The target is a redoxin domain-containing protein from Paraburkholderia, and the sequence used here may represent only one domain of it. Its binding site combines an exposed strand edge with a largely hydrophobic surface formed by neighbouring strands, helices and loops.

Target sequence: MQALAPRDGKPLVINLWATWCAPCQAEMPVLASAQARYPGLNLVFVNQGERRDTVDAFIKALNLRIANSLFDPELSVAKATETTAYPTTLFYDAS

Starting minibinder, 73 residues: MKKPIYRVIFKFGEPYLSKLSFEEKKEYIRELLEIEGAEIVLPEEYDELSEEEKEAAHELLIAAIEVFIEKNQ

The predicted pose of the binder on its target:
Amino acid sequence: MQALAPRDGKPLVINLWATWCAPCQAEMPVLASAQARYPGLNLVFVNQGERRDTVDAFIKALNLRIANSLFDPELSVAKATETTAYPTTLFYDAS
Amino acid sequence: MKKPIYRVIFKFGEPYLSKLSFEEKKEYIRELLEIEGAEIVLPEEYDELSEEEKEAAHELLIAAIEVFIEKNQ
């Protein structure tokens, strides 16, 4: 069972990112716009390796309006998905 | 975790993609999705890209999302 989103019949898109990652910063407004535009999609942002207060301050400074902002300080999602570079966007169908 | 249908990695990609229209980018993505295990690779050296190349990379990411939604409706 994945803790990243409920099993609600909607497809899942996971963005693995970090605040020190310049291309992550550049694409986050694009993904935030997609999140708002496509409500039939579970689009989840999973910060890699950082504290909640650091992440929250960063998002506020960029004036981003995002839902589903999750924290992975131990890099468990990167390990489970064999992700070695950021940003990485992973696409899972509804099944 | 399950294996994703596909993944988009921000890595230096093919320069010709900046010349494709948005609809052509979607068709490129559709063709890739016919290949099991295909990865969509976006430029890794983001700060070295021209503004046109940056926009193309972002358009390709949006194109991937739209094609993914099409396949899941």
């Amino acid at each position: 069972m994945q803790a990243l989103a409920p099993r609600d019949g909607k497809p899942l898109v996971i963005n693995l990112w970090a605040t020190w990652c310049a291309p992550c910063q550049a694409e986050m407004p694009v993904l935030a716009s997609a999140q708002a535009r496509y409500p039939g999609l579970n689009l989840v942002f999973v910060n890699q390796g950082e504290r909640r207060d650091t992440v929250d301050a960063f998002i506020k400074a960029l004036n981003l309006r995002i839902a589903n902002s999750l924290f992975d300080p131990e890099l468990s999602v990167a390990k489970a998905t064999e992700t070695t570079a950021y940003p990485t966007t992973l696409f899972y169908d509804a099944s | 975790m399950k294996k994703p249908i596909y993944r988009v990695i921000f890595k230096f990609g093919e320069p010709y993609l900046s010349k494709l229209s948005f609809e052509e980018k979607k068709e490129y993505i559709r063709e890739l999705l016919e290949i099991e295990g295909a990865e969509i690779v976006l430029p890794e050296e983001y700060d070295e890209l021209s503004e046109e190349e940056k926009e193309a990379a972002h358009e390709l990411l949006i194109a991937a999302i739209e094609v993914f939604i099409e396949k899941n409706q």

In the starting complex, the binder's first strand pairs with target Thr89 and Phe91 through backbone hydrogen bonds, while its second helix lies across target Val30, Tyr38 and Phe91. All structures and outcomes here are computed predictions, and binding has not been measured. Each mutant is made from, and compared with, the best design so far, called the parent sequence.

## Mutant 1

The edits are isoleucine 9 to alanine in the binder's strand and alanine 64 to serine in its second helix. Ile9 grazes target Ala85, Pro87 and Thr88, and Ala64 grazes target Phe91. Predicted affinity is essentially unchanged, and neither edit is kept. Both replacements remain in light contact, suggesting that little is at stake here in this design.

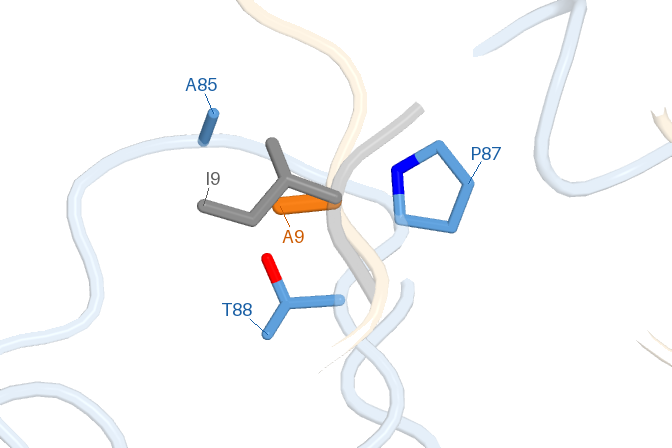
Isoleucine 9 (gray, old) to alanine (orange, new), with target Ala85, Pro87 and Thr88 (blue). Here and below, any dashes link polar atoms that lie close in one sampled model; the description keeps to bonds found in a majority of the models.

## Mutant 2

This mutant changes arginine 7 to histidine in the strand, with phenylalanine 68 to lysine and isoleucine 69 to phenylalanine in the second helix. Arg7 hydrogen-bonds to target Thr81 and Thr83, Phe68 fills a target patch including Pro11, Val13, Leu41 and Phe91, and Ile69 meets target Tyr38.

The predicted effect is neutral, so the parent sequence stays. The binder shifts: His7 loses steady contact, Lys68 touches target Phe91 and forms a salt bridge with Asp93, and Phe69 additionally reaches target Gly40 and Leu41. These gains may offset the losses.

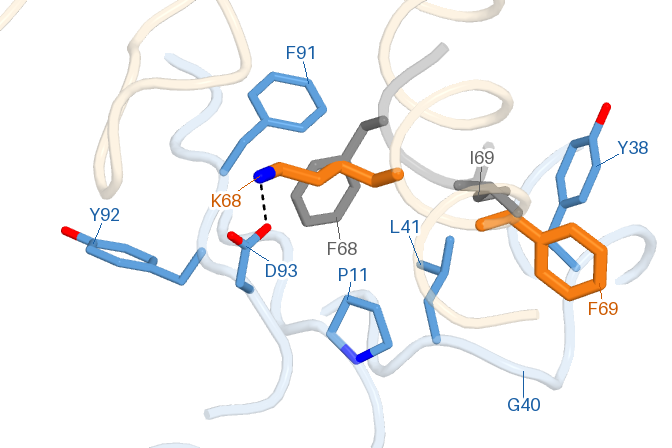
Phenylalanine 68 to lysine and isoleucine 69 to phenylalanine, with target Tyr38, Leu41, Phe91 and Asp93.

## Mutant 3

Changing asparagine 72 to glutamine lengthens a side chain at the end of the second helix, against target Pro11 and Asp93. Predicted affinity holds level, and the edit is dropped. Glutamine keeps both partners, as might be expected of a similar amide.

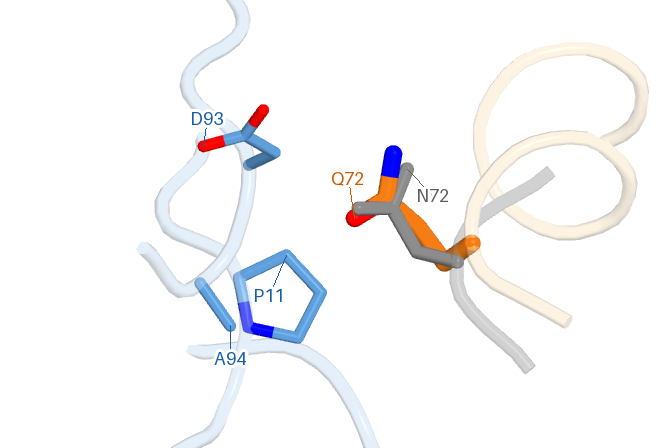
Asparagine 72 to glutamine, beside target Pro11, Asp93 and Ala94.

## Mutant 4

The edits are methionine 1 to leucine, isoleucine 65 to valine and phenylalanine 68 to tyrosine. The binder's terminal Met1 touches target Ala80, Thr81 and Tyr92, while helical Ile65 meets target Tyr38 and Phe91, beside the patch under Phe68.

Predicted affinity falls, and the parent sequence stands. The binder cannot be placed reliably, so its contacts offer no explanation. A smaller side chain or an added hydroxyl could disturb hydrophobic packing, but no single edit can be blamed.

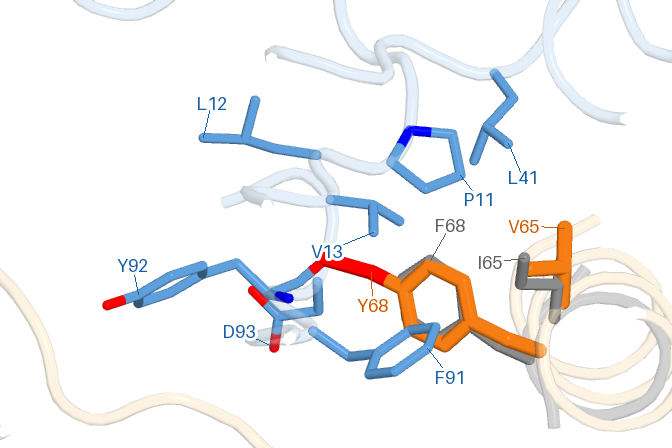
Phenylalanine 68 to tyrosine and isoleucine 65 to valine, with target Pro11, Val13, Leu41 and Phe91.

## Mutant 5

Valine 8 to methionine, in the strand, accompanies phenylalanine 68 to leucine. Both original side chains rest against target Phe91. The predicted effect is positive, and both edits enter the parent sequence.

Met8 keeps the backbone hydrogen bond to target Thr89 but leaves Phe91, while Leu68 retains only target Pro11 and Phe91. Binder Ile5, His58 and Leu61 gain packing, although Arg7 and Ile65 each lose a partner. The surfaces may settle together better overall, through either edit or both.

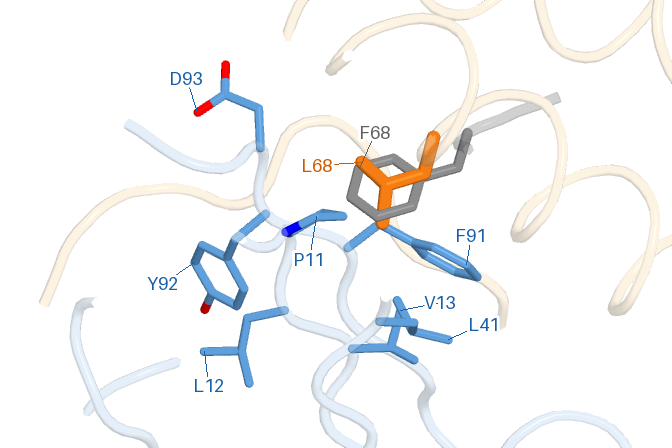
Phenylalanine 68 to leucine, with target Pro11, Val13, Leu41 and Phe91.

## Mutant 6

The edit is tyrosine 6 to glycine, at a strand position that both touches target Phe91 and pairs with its backbone. Predicted affinity scarcely moves, and tyrosine stays. Gly6 has no persistent contact, which suggests that the aromatic ring brings little net benefit.

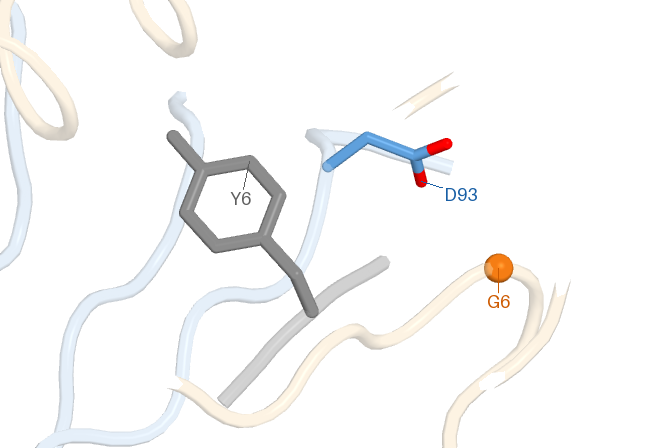
Tyrosine 6 to glycine near target Asp93, with the old binder overlaid on the new pose.

## Mutant 7

This mutant combines tyrosine 6 to leucine, isoleucine 9 to lysine and isoleucine 65 to arginine. Tyr6 pairs with target Phe91, Ile9 brushes the target around Pro87, and Ile65 meets target Tyr38.

Predicted affinity falls sharply, and the edits are discarded. No dependable binding arrangement emerges. Burying charged Arg65 against a hydrophobic surface is a plausible cause, though the other edits may contribute.

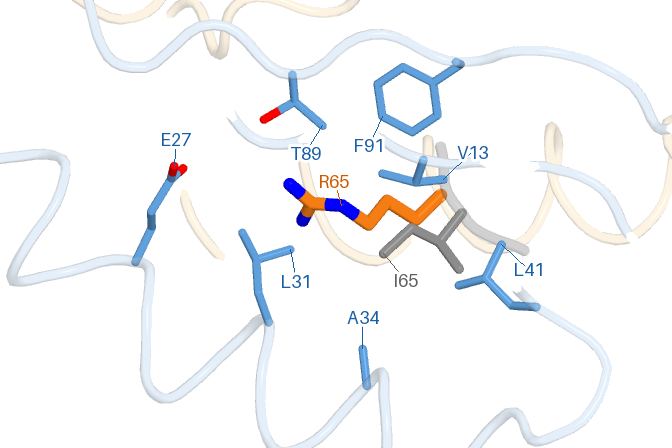
Isoleucine 65 to arginine, overlaid on the earlier pose, with target Val13, Leu31, Ala34 and Phe91.

## Mutant 8

Phenylalanine 10 to threonine replaces a ring on the binder's strand that lies against target Glu27 and Pro87. The predicted effect is negligible, and phenylalanine remains. Thr10 makes a backbone hydrogen bond with target Pro87, perhaps compensating for the lost packing.

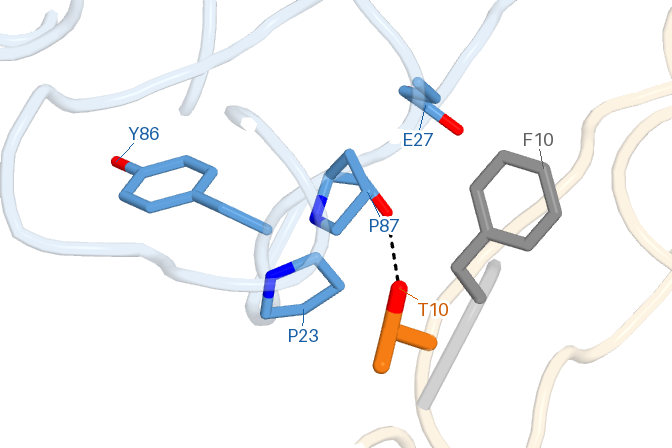
Phenylalanine 10 to threonine, with target Pro23, Glu27, Tyr86 and Pro87.

## Mutant 9

Two loop residues change, lysine 11 to glutamine and tyrosine 46 to threonine. Lys11 touches target Ala85, and Tyr46 touches target Pro23 and Ala26. With predicted affinity about the same, neither edit is retained. Both positions lose steady contact, so these peripheral interactions appear dispensable.

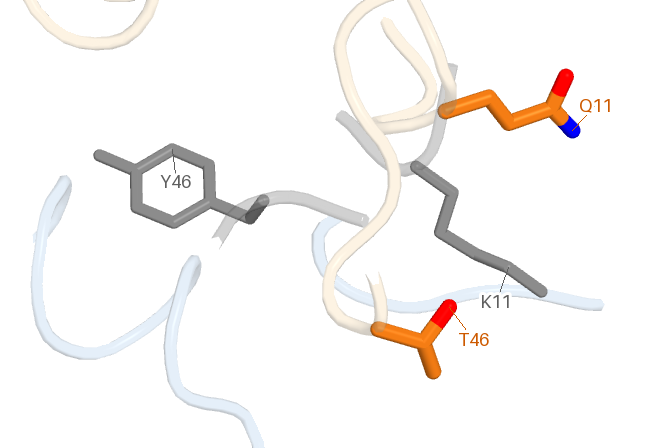
Tyrosine 46 to threonine and lysine 11 to glutamine, with the old binder overlaid on the new pose.

## Mutant 10

Aspartate 47 to glutamate, in a loop, joins lysine 71 to arginine in the second helix. Asp47 just reaches target Ala22, and Lys71 lies against target Asp93. Predicted affinity rises, and both edits are carried forward.

Arg71 forms a salt bridge with target Asp93, and binder Ile69 gains contact with target Leu41, while Glu47 remains marginal. Arginine's broad guanidinium group suits a carboxylate, making it the likelier contributor, although it is not tested alone.

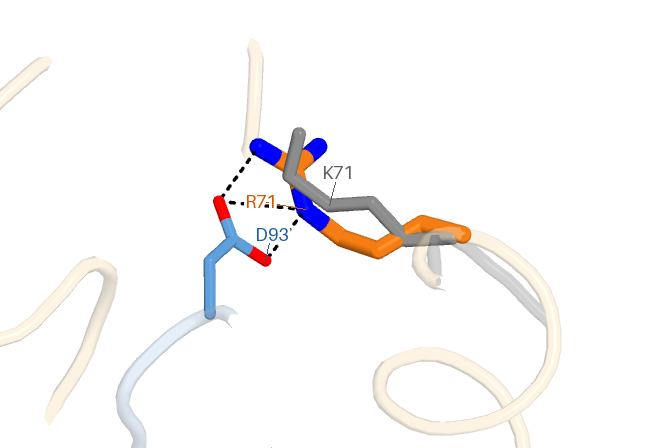
Lysine 71 to arginine, beside target Asp93.

## Mutant 11

Tyrosine 6 to alanine leaves a methyl group where the ring meets target Phe91. The predicted effect is positive, and alanine joins the parent sequence. Ala6 preserves both the packing and the backbone hydrogen bond. It may shed unnecessary bulk while keeping the strand better ordered than flexible glycine does.

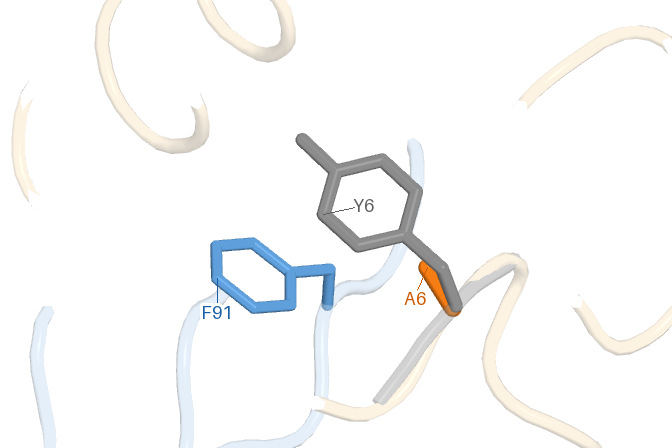
Tyrosine 6 to alanine, beside target Phe91.

## Mutant 12

Isoleucine 9 to valine shortens a strand side chain that now rests on target Thr88. Predicted affinity falls, so isoleucine stays. Val9 touches the same residue, and the contacts do not explain the decline.

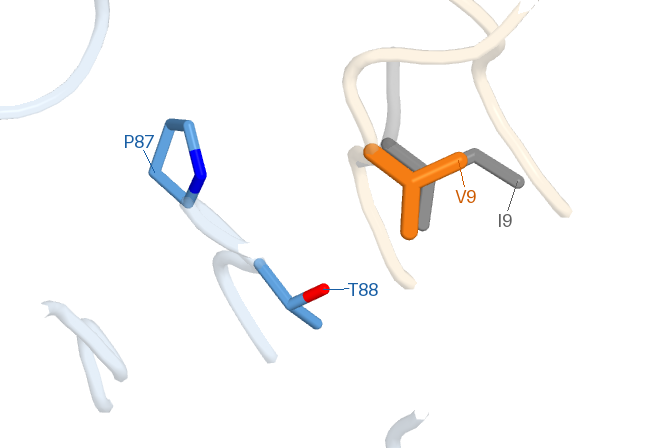
Isoleucine 9 to valine, with target Pro87 and Thr88.

## Mutant 13

The edit is phenylalanine 10 to valine, where the ring currently covers target Pro23 and Pro87. Its predicted effect is negative, and it is not kept. Val10 still reaches both prolines, but probably covers them less fully, without the backbone hydrogen bond seen with threonine.

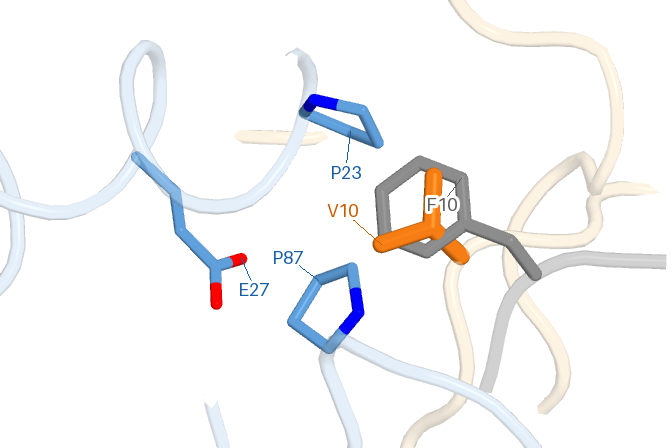
Phenylalanine 10 to valine, with target Pro23, Glu27 and Pro87.

## Mutant 14

Isoleucine 9 to valine, beside target Thr88, is paired with glutamate 31 to lysine, a first-helix position without steady target contact. Predicted affinity falls, leaving the parent sequence in place. Neither position changes partners, and the charge reversal does not rescue the valine edit.

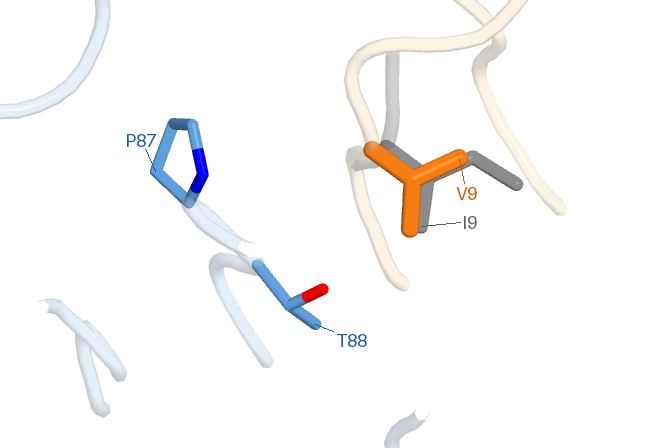
Isoleucine 9 to valine in this mutant, with target Pro87 and Thr88.

## Mutant 15

The edits are lysine 2 to histidine, in the opening loop, and alanine 64 to serine. Lys2 leans on target Tyr92 and hydrogen-bonds to it and to Ser95, while Ala64 now sits against target Phe91.

The predicted effect is negative, and both are dropped. His2 keeps the backbone bond to target Tyr92 and touches target Met1, but loses the Tyr92 packing and Ser95 bond. Ser64 still meets target Phe91. Serine's tolerance in mutant 1 points tentatively to histidine as the cause.

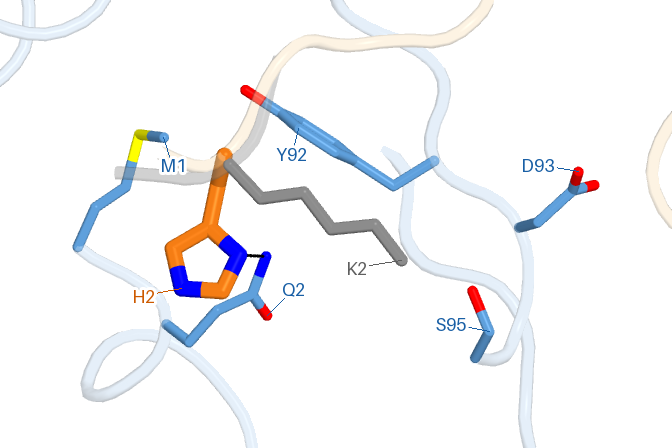
Lysine 2 to histidine, with target Met1, Tyr92 and Ser95.

## Mutant 16

Glutamate 36 to aspartate shortens a binder loop residue with no lasting target contact. Predicted affinity is much the same, and the edit is set aside. Aspartate preserves the charge and likewise finds no partner, which probably accounts for this.

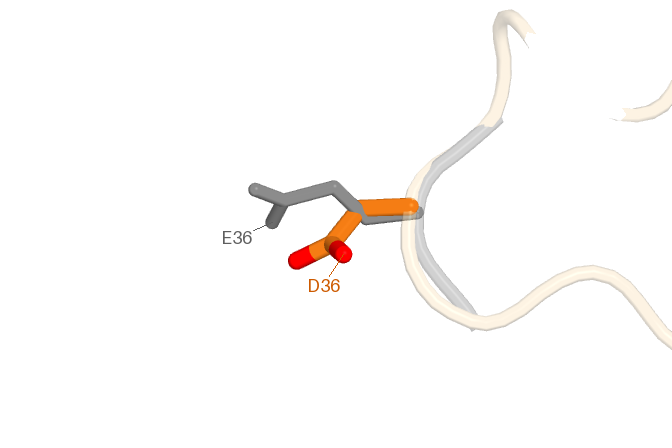
Glutamate 36 to aspartate, with no target residue near enough to draw.

## Mutant 17

This mutant combines isoleucine 9 to valine with two loop edits, leucine 17 to lysine and glutamate 36 to aspartate. Only Ile9 steadily touches the target, at Thr88. Predicted affinity rises, and all three edits are adopted.

Their contacts are unchanged and do not explain the gain. Since valine alone is unfavourable and aspartate alone neutral, Lys17 or the combination is implicated, perhaps because lysine suits a solvent-facing loop better than leucine.

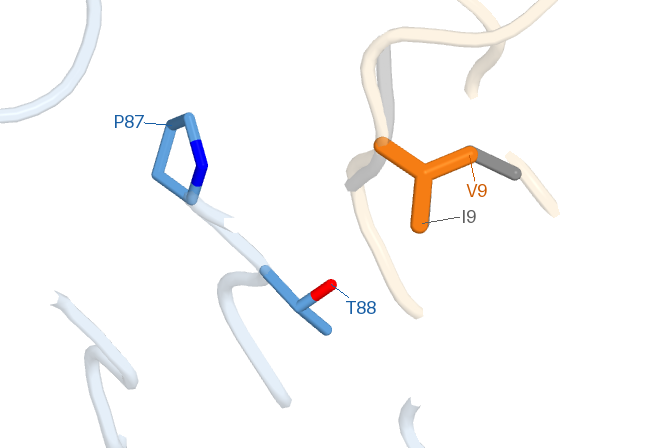
Isoleucine 9 to valine, alongside target Pro87 and Thr88.

## Mutant 18

Leucine 33 to arginine alters a first-helix residue that makes no regular contact with the target. The predicted effect is strongly negative, and leucine is retained. Arg33 gains no steady target partner either. The charge may instead disrupt the binder's own hydrophobic core, which supports its binding surface.

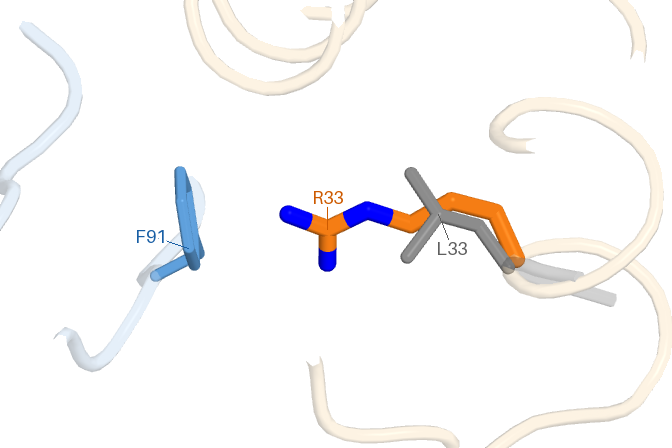
Leucine 33 to arginine, with target Phe91.

## The resulting design

The best design is mutant 17, with predicted affinity far above that of the start. It carries Ala6, Met8, Val9, Lys17, Asp36, Glu47, Leu68 and Arg71.

Final sequence: MKKPIARMVFKFGEPYKSKLSFEEKKEYIRELLEIDGAEIVLPEEYEELSEEEKEAAHELLIAAIEVLIERNQ

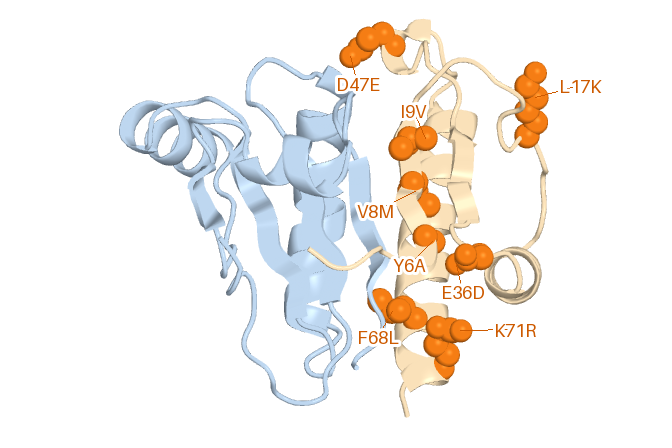
The final complex, with the target pale blue, the binder pale orange and side chains that differ from the start as orange spheres.

Against this target, the predictions favour a paired strand beside a largely hydrophobic helix. Binder positions 5, 6 and 8 supply backbone hydrogen bonds to target Phe91 and Thr89, with alanine preferred to tyrosine or glycine at 6. At position 10, phenylalanine suits target Pro23 and Pro87 better than valine, although threonine is tolerated in an earlier design.

Along the binder's helix, aliphatic residues at 61, 62, 65, 68 and 69 cover target Val30, Leu31, Tyr38, Leu41 and Phe91. Polar residues complete the surface, with binder Glu66 hydrogen-bonding to target Tyr38, and Arg71 and Asn72 engaging target Asp93. Support for Met8, Leu68 and Arg71 comes only from paired edits.

The predictions argue most clearly against arginine at binder position 33, even though it lies outside the interface. More tentatively, they favour keeping Lys2 and avoiding a smaller or charged residue at 65. Valine at 9 is favoured only in company with Lys17 and Asp36, so it should be judged within the sequence that carries it.